# Mutations in an antibody Fv against a bacterial MSMEG_0570 family protein

Target, an MSMEG_0570 family protein: MPEMTFTVRWPDGDVEHCYSPSLVVHDHLQVGHRYTVQDFVDRSTAALTIASERVRVRYGFACTSSAATQEQIRRSAAAHAPTDVVEVLRMHPPLPVEVTR

Starting Fv: VH: QITLKESGPTLVKPTQTLTLTCTFSGFSLDAGGLEFSWIRQPPGKALEWLASITSRGRKYNNPSLKSRLTVTKDTSKNQVVLTMTNMDPVDTATYYCAREVELLGVGTYITVWGQGTLVTVSS VL: DIQMTQSPSSLSTSVGDRVTITCRASQGINSDLAWYQQKPGKAPKLLIYAASRLQSGVASRFSGSGSGTDFTFTISSLQPEDVATYFCQQNLILPDTFGQGTKLEIK

Computed backbone of the complex, before any changes:
């Protein structure tokens, strides 16, 4: 299953790189969009939960990297108010041509 | 246009090692977000998945073939390579390479196949 | 491993007829099923993914339905160019597994 990274700017300007074992994050976040901290946590958790389930079912092992990313985001989000703003700076790789057509 | 082409020997003797190369056109392995698979079809039988490799180099082998399979990629040549050891006449098949993509919301699917190459294992 | 049982193994019918091909999975695979077309001497081509979604550039006479264990592929009105072998694939759990194929011919 293809992997990706997504990069965000937290309300204090800190830039953080996040990993996903699936491109499904493209269904939940968009580059250049801003979200409240709460909305970003909800969206990233939903996406990473789908990614984790796909890995577990298809390959037969627990996806510890998805759980690690969820914990990473939870820790960073705890430093900010839920209504503060997070910006999605980048998602790499971009969607393949089969999806964007 | 995206295309995949298998190349390698068409006749292999029992016990020899088979090496097949899949060469891609119309896209770069550097693009990312892709997975590549080797699949074979013995005469008169169903297709069988052999091995896969992702753009980032993560590899998966069919456990029924154990350690006989090695899949590698060469990004500079835009190629994926299958190596299969200890060939036997039962391994006679048409071998295909395939490009897989994750179609959002639904999972990973083969969107482009090569035309296949027949490999006969015989004395 | 998940066994995919496809039927019929071959089918001969007339231009304009409705064609139905089935796949049954040995255990539930949700909707994680694809249908492919392969003409003699040609690479396989993806027609349907996620059991029912039509791949871009594929004619609308092709369709798929089903979930769980029972899946159906349909050609609403057979055309001469549809002579091919059709096969299904489950992609929920590795190893990916395939139906044995249905050879479609015109009378």
């Amino acid at each position: 299953m293809p992997e990706m990274t997504f990069t965000v700017r937290w309300p204090d300007g800190d830039v953080e790189h996040c990993y996903s074992p699936s491109l499904v994050v493209h269904d939940h976040l968009q580059v250049g969009h801003r979200y409240t901290v709460q909305d970003f946590v909800d969206r990233s958790t939903a996406a990473l939960t789908i990614a984790s389930e796909r890995v577990r079912v298809r390959y037969g092992f627990a996806c510890t990297s998805s759980a690690a990313t969820q914990e990473q985001i939870r820790r960073s989000a705890a430093a900010h108010a839920p209504t503060d703003v997070v910006e999605v700076l980048r998602m790499h790789p971009p969607l393949p041509v089969e999806v964007t057509r | 246009q995206i295309t995949l082409k298998e190349s390698g020997p068409t006749l292999v003797k029992p016990t020899q090692t088979l090496t097949l190369t899949c060469t891609f056109s119309g896209f770069s392995l550097d693009a990312g977000g892709l997975e590549f698979s080797w699949i074979r079809q013995p005469p008169g039988k169903a297709l069988e998945w052999l091995a896969s490799i992702t753009s980032r180099g993560r590899k998966y082998n069919n456990p029924s073939l154990k350690s006989r399979l090695t899949v590698t990629k060469d990004t500079s040549k835009n190629q994926v390579v299958l190596t299969m050891t200890n060939m036997d006449p039962v391994d006679t098949a048409t071998y295909y390479c395939a490009r897989e993509v994750e179609l959002l919301g639904v999972g990973t699917y083969i969107t482009v196949w090569g035309q296949g190459t027949l490999v006969t294992v015989s004395s | 491993d998940i066994q995919m049982t496809q039927s019929p193994s071959s089918l001969s019918t007339s231009v304009g007829d409705r064609v139905t091909i089935t796949c049954r999975a040995s255990q539930g695979i949700n909707s994680d099923l694809a249908w492919y077309q392969q003409k003699p001497g040609k690479a396989p081509k993806l027609l349907i993914y996620a059991a029912s979604r039509l791949q871009s550039g594929v004619a609308s006479r092709f369709s798929g339905s089903g979930s769980g264990t029972d899946f159906t592929f349909t050609i609403s009105s057979l055309q001469p160019e549809d002579v091919a072998t059709y096969f299904c694939q489950q992609n929920l759990i590795l190893p990916d597994t395939f139906g044995q194929g249905t050879k479609l011919e015109i009378k």

The site joined the target's N-terminus (M1 to E3), the region around S22, a helical stretch bearing R54, V57, R58 and Y59, and the C-terminal segment around P96 and E98. Heavy CDR-H3 made much of the interface, while light CDR-L3 met target V57 to Y59.

Binder residues are labelled heavy or light, and numbering is sequential along each chain. All structures here were computed, so every effect on binding is a prediction rather than a measurement.

## Heavy T111->S

Heavy T111, in CDR-H3, hydrogen-bonded to target E98 and packed against it. With serine there, the Fv was a poorer predicted binder than the start, which remained the running best. No reliable pose emerged. Serine keeps the hydroxyl, so threonine's methyl group may have helped with packing or with orienting the bond.

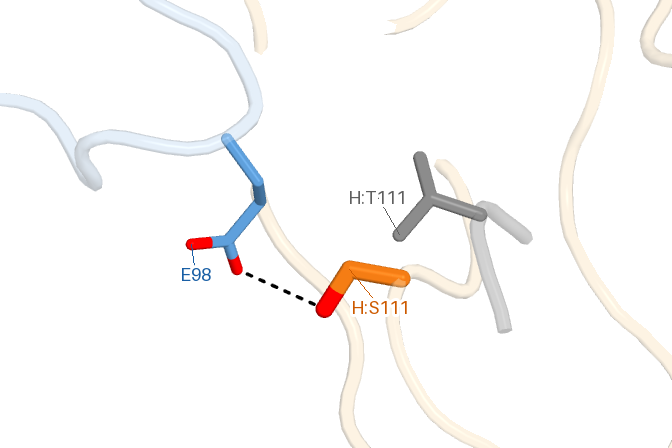
Heavy T111->S beside target E98, with the old side chain gray, the new one orange and the target blue. The close-ups each come from a single predicted structure, whose polar contacts are dashed; the text counts only contacts that most of the models share.

## Light L92->V

This mutation shortened a CDR-L3 leucine that rested against target V57. The variant was a poorer predicted binder and was dropped. Its placement on the target was uncertain, so it is only a guess that valine fell short of the hydrophobic contact.

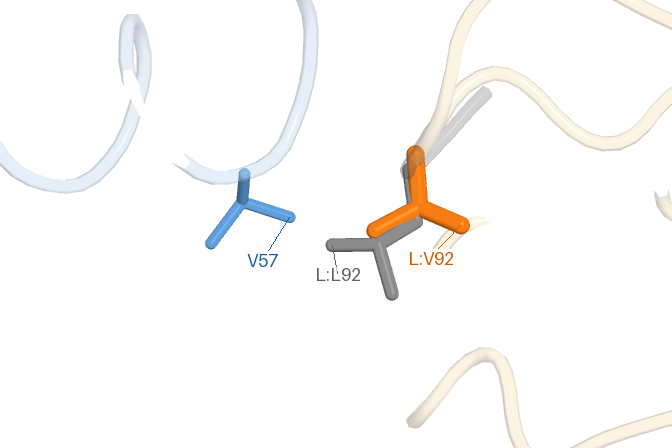
Light L92->V with target V57.

## Heavy T111->R

Arginine replaced the threonine bonded to target E98, putting a positive charge near an acid. The result was a poorer predicted binder, and the start was retained. The complex could not be modeled with confidence. Arginine may have been too long for the position, despite its complementary charge.

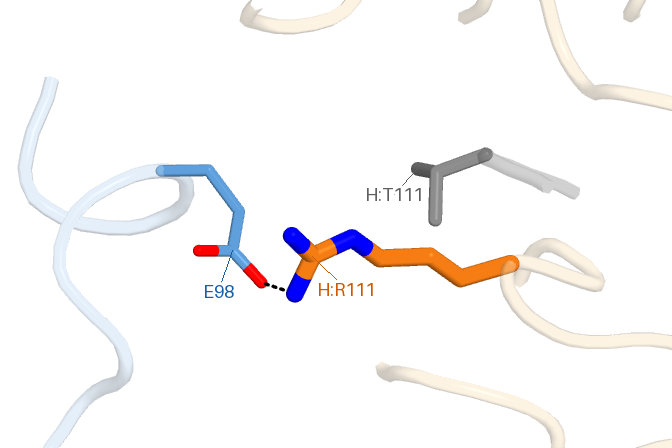
Heavy T111->R with target E98.

## Heavy V106->T

Heavy V106, in CDR-H3, only grazed target R54. Threonine made a better predicted binder, which became the running best. The residue now hydrogen-bonded to target R54 through its backbone. The side chain's role was therefore probably indirect, with a polar group of similar shape helping the loop settle beside the arginine.

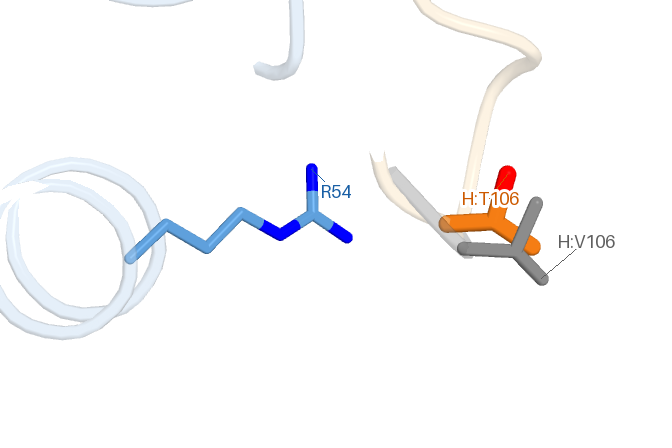
Heavy V106->T with target R54.

## Heavy L34->M and heavy Y60->F

Heavy L34 in CDR-H1 lay against target P96, and heavy Y60 in CDR-H2 against target Y59. Changing them to methionine and phenylalanine gave a far better predicted binder, and both mutations were carried forward.

Heavy F60 packed against target Y59 and F61, whereas heavy M34 merely brushed target P2. Heavy E35 and T54 gained packing on target M1, and heavy E35 bonded to target Y59, although heavy R58 lost its salt bridge to target E3. Removing the hydroxyl may have suited the aromatic patch, but neither mutation was tested alone.

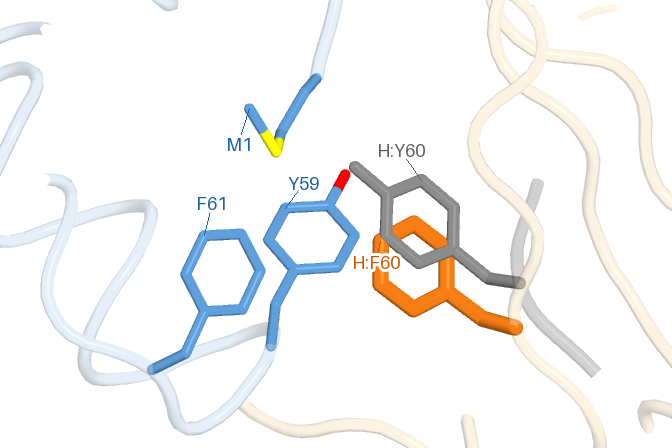
Heavy Y60->F with target M1, Y59 and F61.

## Heavy V101->N

Asparagine replaced a CDR-H3 valine that packed against target P96 and E98. This variant was a far poorer predicted binder than the running best and was discarded. Heavy N101 made only glancing contact with target P2 and P96, and heavy T111 lost its hydrogen bond to target E98. A polar amide was probably a poor match for the nonpolar proline ring.

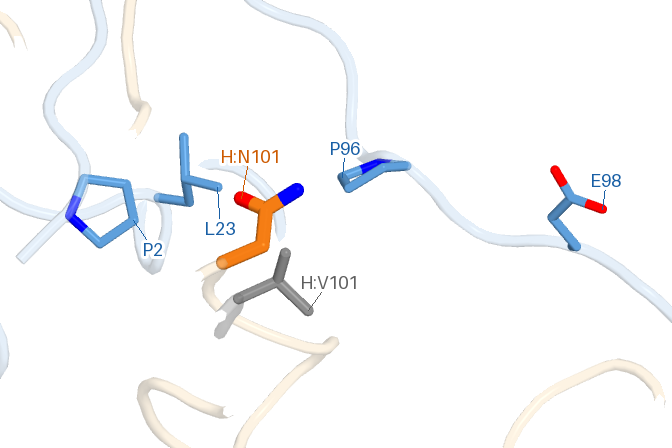
Heavy V101->N with target P2, L23, P96 and E98.

## Heavy L104->R and heavy T106->Q

Heavy L104 touched target L95 and V99, while the backbone of heavy T106 bonded to target R54. Substituting arginine and glutamine produced a poorer predicted binder, so neither was kept. Neither new residue held a stable contact with the target. The cost could have come from the lost hydrophobic packing, the lost bond or both.

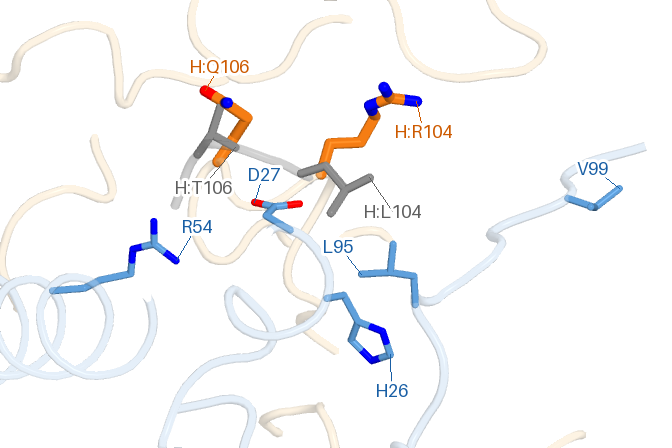
Heavy L104->R and T106->Q with target H26, D27, R54, L95 and V99.

## Heavy G107->Q

Heavy G107, in CDR-H3, scarcely reached target R54. The glutamine variant was a better predicted binder and took over as the running best. Heavy Q107 packed against target R58. Elsewhere, heavy T108 met target P2, heavy R56 bonded to target T5, and heavy R58 regained its salt bridge to target E3. The added side chain plausibly filled space that glycine had left open.

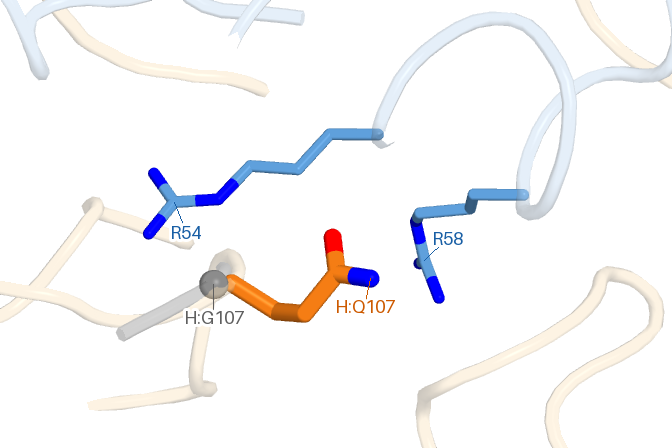
Heavy G107->Q with target R54 and R58.

## Heavy G32->M

Methionine replaced a CDR-H1 glycine in faint contact with target P93. It made the Fv a far poorer predicted binder, and glycine stayed. Methionine added no real packing, while heavy R56 and R58 lost their respective bonds to target T5 and E3. The loop may have needed glycine's flexibility, though the local contact did not explain the drop.

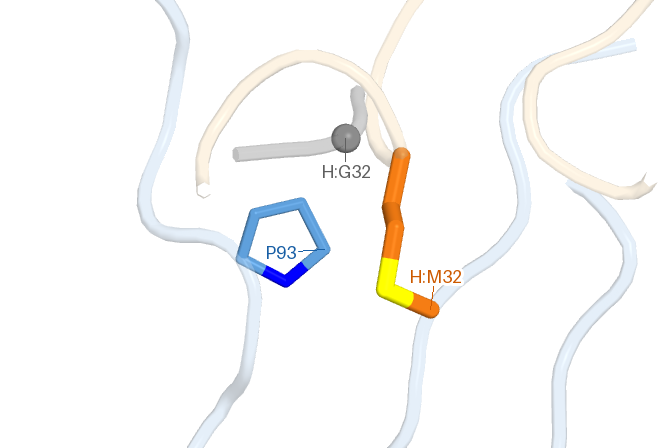
Heavy G32->M with target P93.

## Heavy E35->M and heavy G105->W

Heavy E35, in CDR-H1, hydrogen-bonded to target Y59 and the backbone of target M1, while the backbone of heavy G105, in CDR-H3, bonded to target R54. With methionine and tryptophan in their places, the variant was a far poorer predicted binder and was set aside.

Heavy W105 kept the backbone bond, packed against target L23, V24, H26, D27 and L95, and bonded to D27. Heavy M35 only packed against target Y59, and the CDR-H2 bonds to target T5 and E3 disappeared. The lost polar contacts may have outweighed the new packing, but the two effects were not separated.

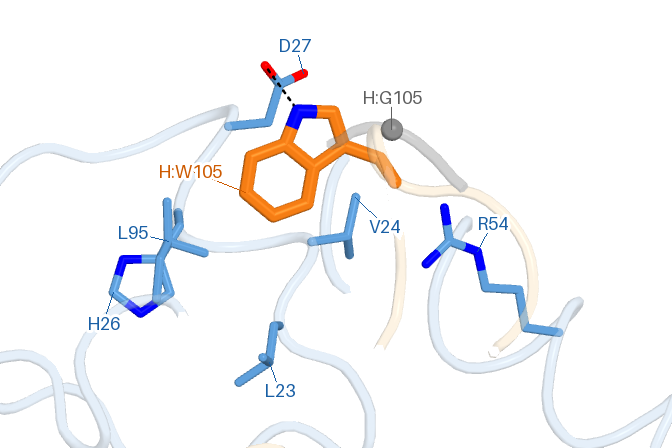
Heavy G105->W with target L23, V24, H26, D27, R54 and L95.

## Heavy G33->A

Heavy G33, in CDR-H1, lightly touched target P2, L23, P93 and P96. Adding alanine's methyl group yielded a far poorer predicted binder, leaving the running best unchanged. Alanine packed against target P93, but despite some gains nearby, heavy E35 lost its bond to target Y59, heavy R58 its salt bridge, and heavy T108 its contact with target P2. Even a small side chain seemed to shift the fit.

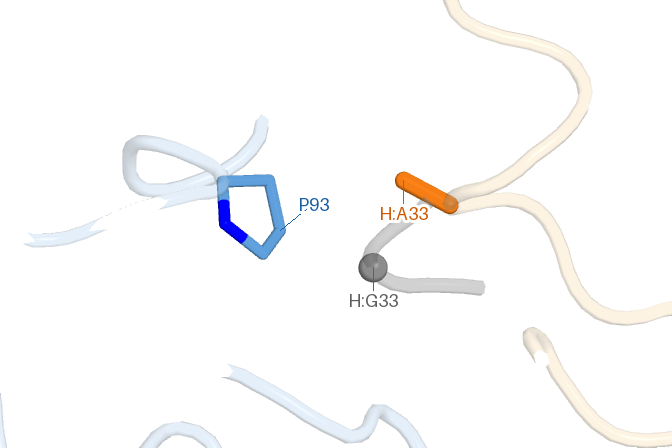
Heavy G33->A with target P93, the old binder laid onto the new pose.

## Heavy G33->I and heavy R56->L

Isoleucine replaced the same lightly touching glycine, and leucine replaced heavy R56, which packed against target E3 and bonded to target T5. A far poorer predicted binder resulted, and both mutations were dropped. Heavy I33 met target P93, and heavy L56 met target M1 and E3. The salt bridge from heavy R58 and the hydrogen bond from heavy T111 were lost. Bulk at heavy position 33 may again have hurt, though the leucine could also have contributed.

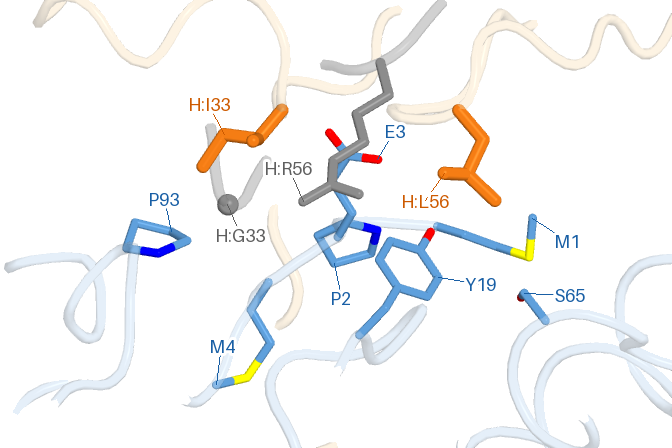
Heavy R56->L and G33->I with target residues including M1, E3 and P93.

## Heavy T111->L

Leucine removed the hydroxyl from a position that both bonded to and packed against target E98. The variant was a far poorer predicted binder and was not kept. Leucine preserved the packing without the bond, and heavy V101 lost its own packing on target E98. Taken with serine and arginine, this suggested a need for both threonine's hydroxyl and its compact, branched shape.

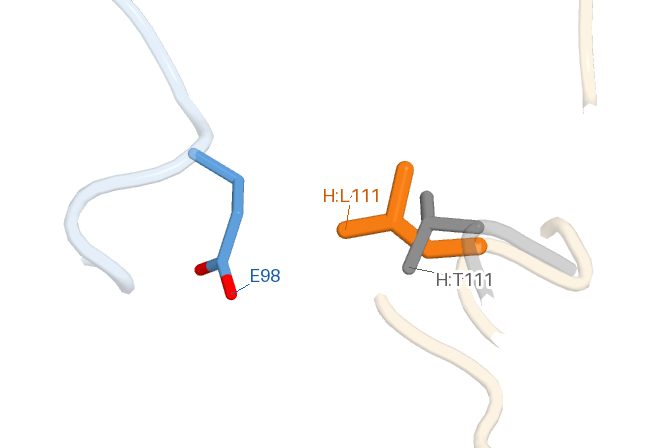
Heavy T111->L with target E98.

## Heavy G33->S

Serine put a small polar group where glycine had skimmed target P2, L23, P93 and P96. Compared with the running best, this was a far poorer predicted binder, so glycine remained. Serine found no lasting contact. Heavy E35 lost its bond to target Y59, and the salt bridges from heavy R58 to target E3 and heavy E100 to target R58 broke. As with alanine, the likely problem was having a side chain at all.

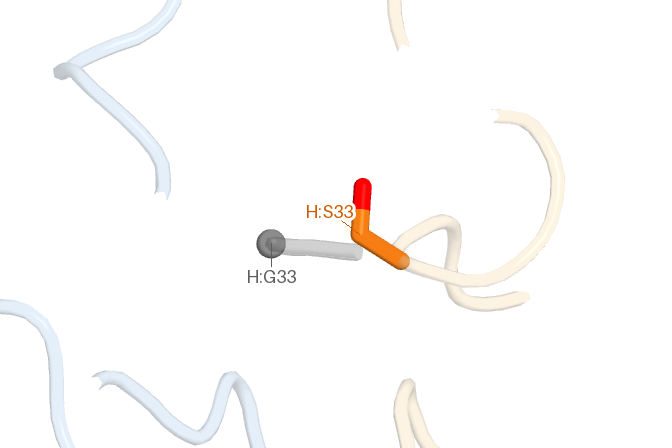
Heavy G33->S, the old binder laid onto the new pose, with no target residue near enough to draw.

## Light S56->E and light L94->E

Light S56, in CDR-L2, grazed target R101. Light L94, in CDR-L3, packed against target R58 and Y59 and shared a backbone hydrogen bond with that arginine. Glutamate at both positions gave a far poorer predicted binder, which was discarded. There was no trustworthy pose to inspect. Losing the leucine's packing may have outweighed any attraction to the arginines, but neither mutation was isolated.

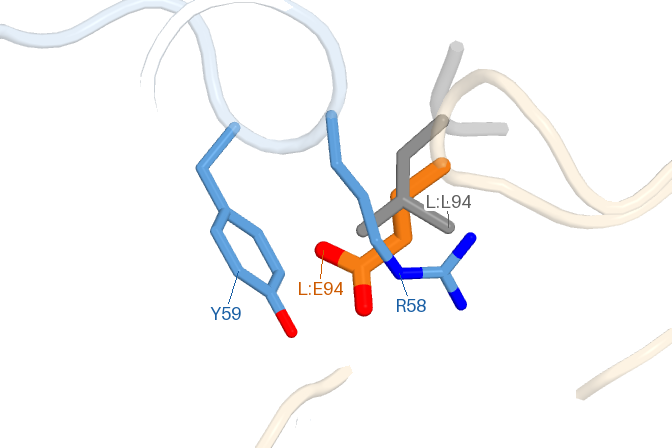
Light L94->E with target R58 and Y59.

## Heavy V101->S

Serine replaced the valine lying against target P96 and E98. The Fv became a far poorer predicted binder, and valine was retained. Heavy S101 only brushed target P2. CDR-H1 gained backbone bonds to target H92 and E3, while CDR-H2 lost its bonds to target T5 and E3. Like asparagine, serine probably could not replace valine's nonpolar packing.

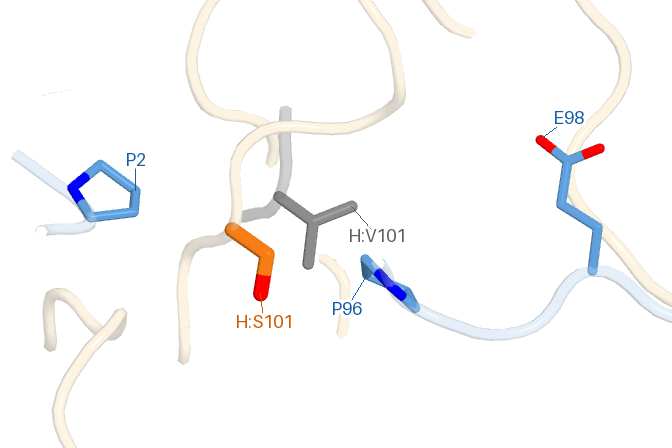
Heavy V101->S with target P2, P96 and E98.

## The final design and the target's preferences

The overall best carried heavy L34->M, Y60->F, V106->T and G107->Q, and was a far better predicted binder than the start.

Final Fv: VH: QITLKESGPTLVKPTQTLTLTCTFSGFSLDAGGMEFSWIRQPPGKALEWLASITSRGRKFNNPSLKSRLTVTKDTSKNQVVLTMTNMDPVDTATYYCAREVELLGTQTYITVWGQGTLVTVSS VL: DIQMTQSPSSLSTSVGDRVTITCRASQGINSDLAWYQQKPGKAPKLLIYAASRLQSGVASRFSGSGSGTDFTFTISSLQPEDVATYFCQQNLILPDTFGQGTKLEIK

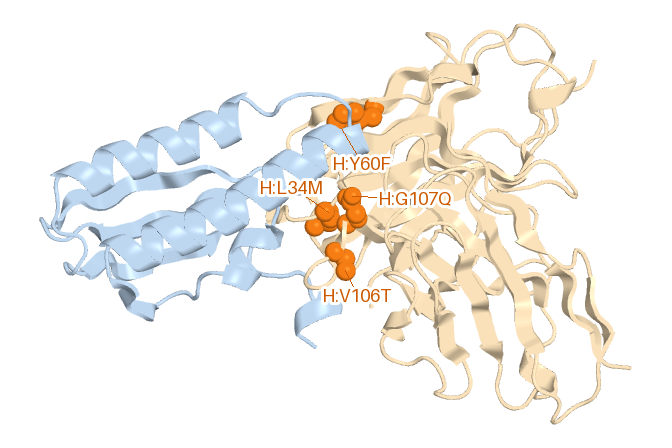
The whole final complex, with the target pale blue, the binder pale orange and side chains that differ from the start as orange spheres.

The predictions favored complementary charges: heavy E102 at target R54, heavy E100 and light D96 at target R58, heavy R58 at target E3, and heavy R99 at target E98. These positions were never varied, so their support came from modeled contacts alone. Hydrogen bonds came from heavy E35, E102, R56 and T111, and from the CDR-H3 and CDR-L3 backbones facing target R54 and R58.

For packing, the predictions favored valine at heavy 101, leucine at light 92 and glutamine at heavy 107, with threonine preferred at heavy 106 and 111. Paired mutations gave less direct support to phenylalanine at heavy 60 and leucines at heavy 104 and light 94. The predictions argued against replacing the glycines at heavy 32 and 33, making nonpolar contact residues polar, or trading established hydrogen bonds for extra bulk.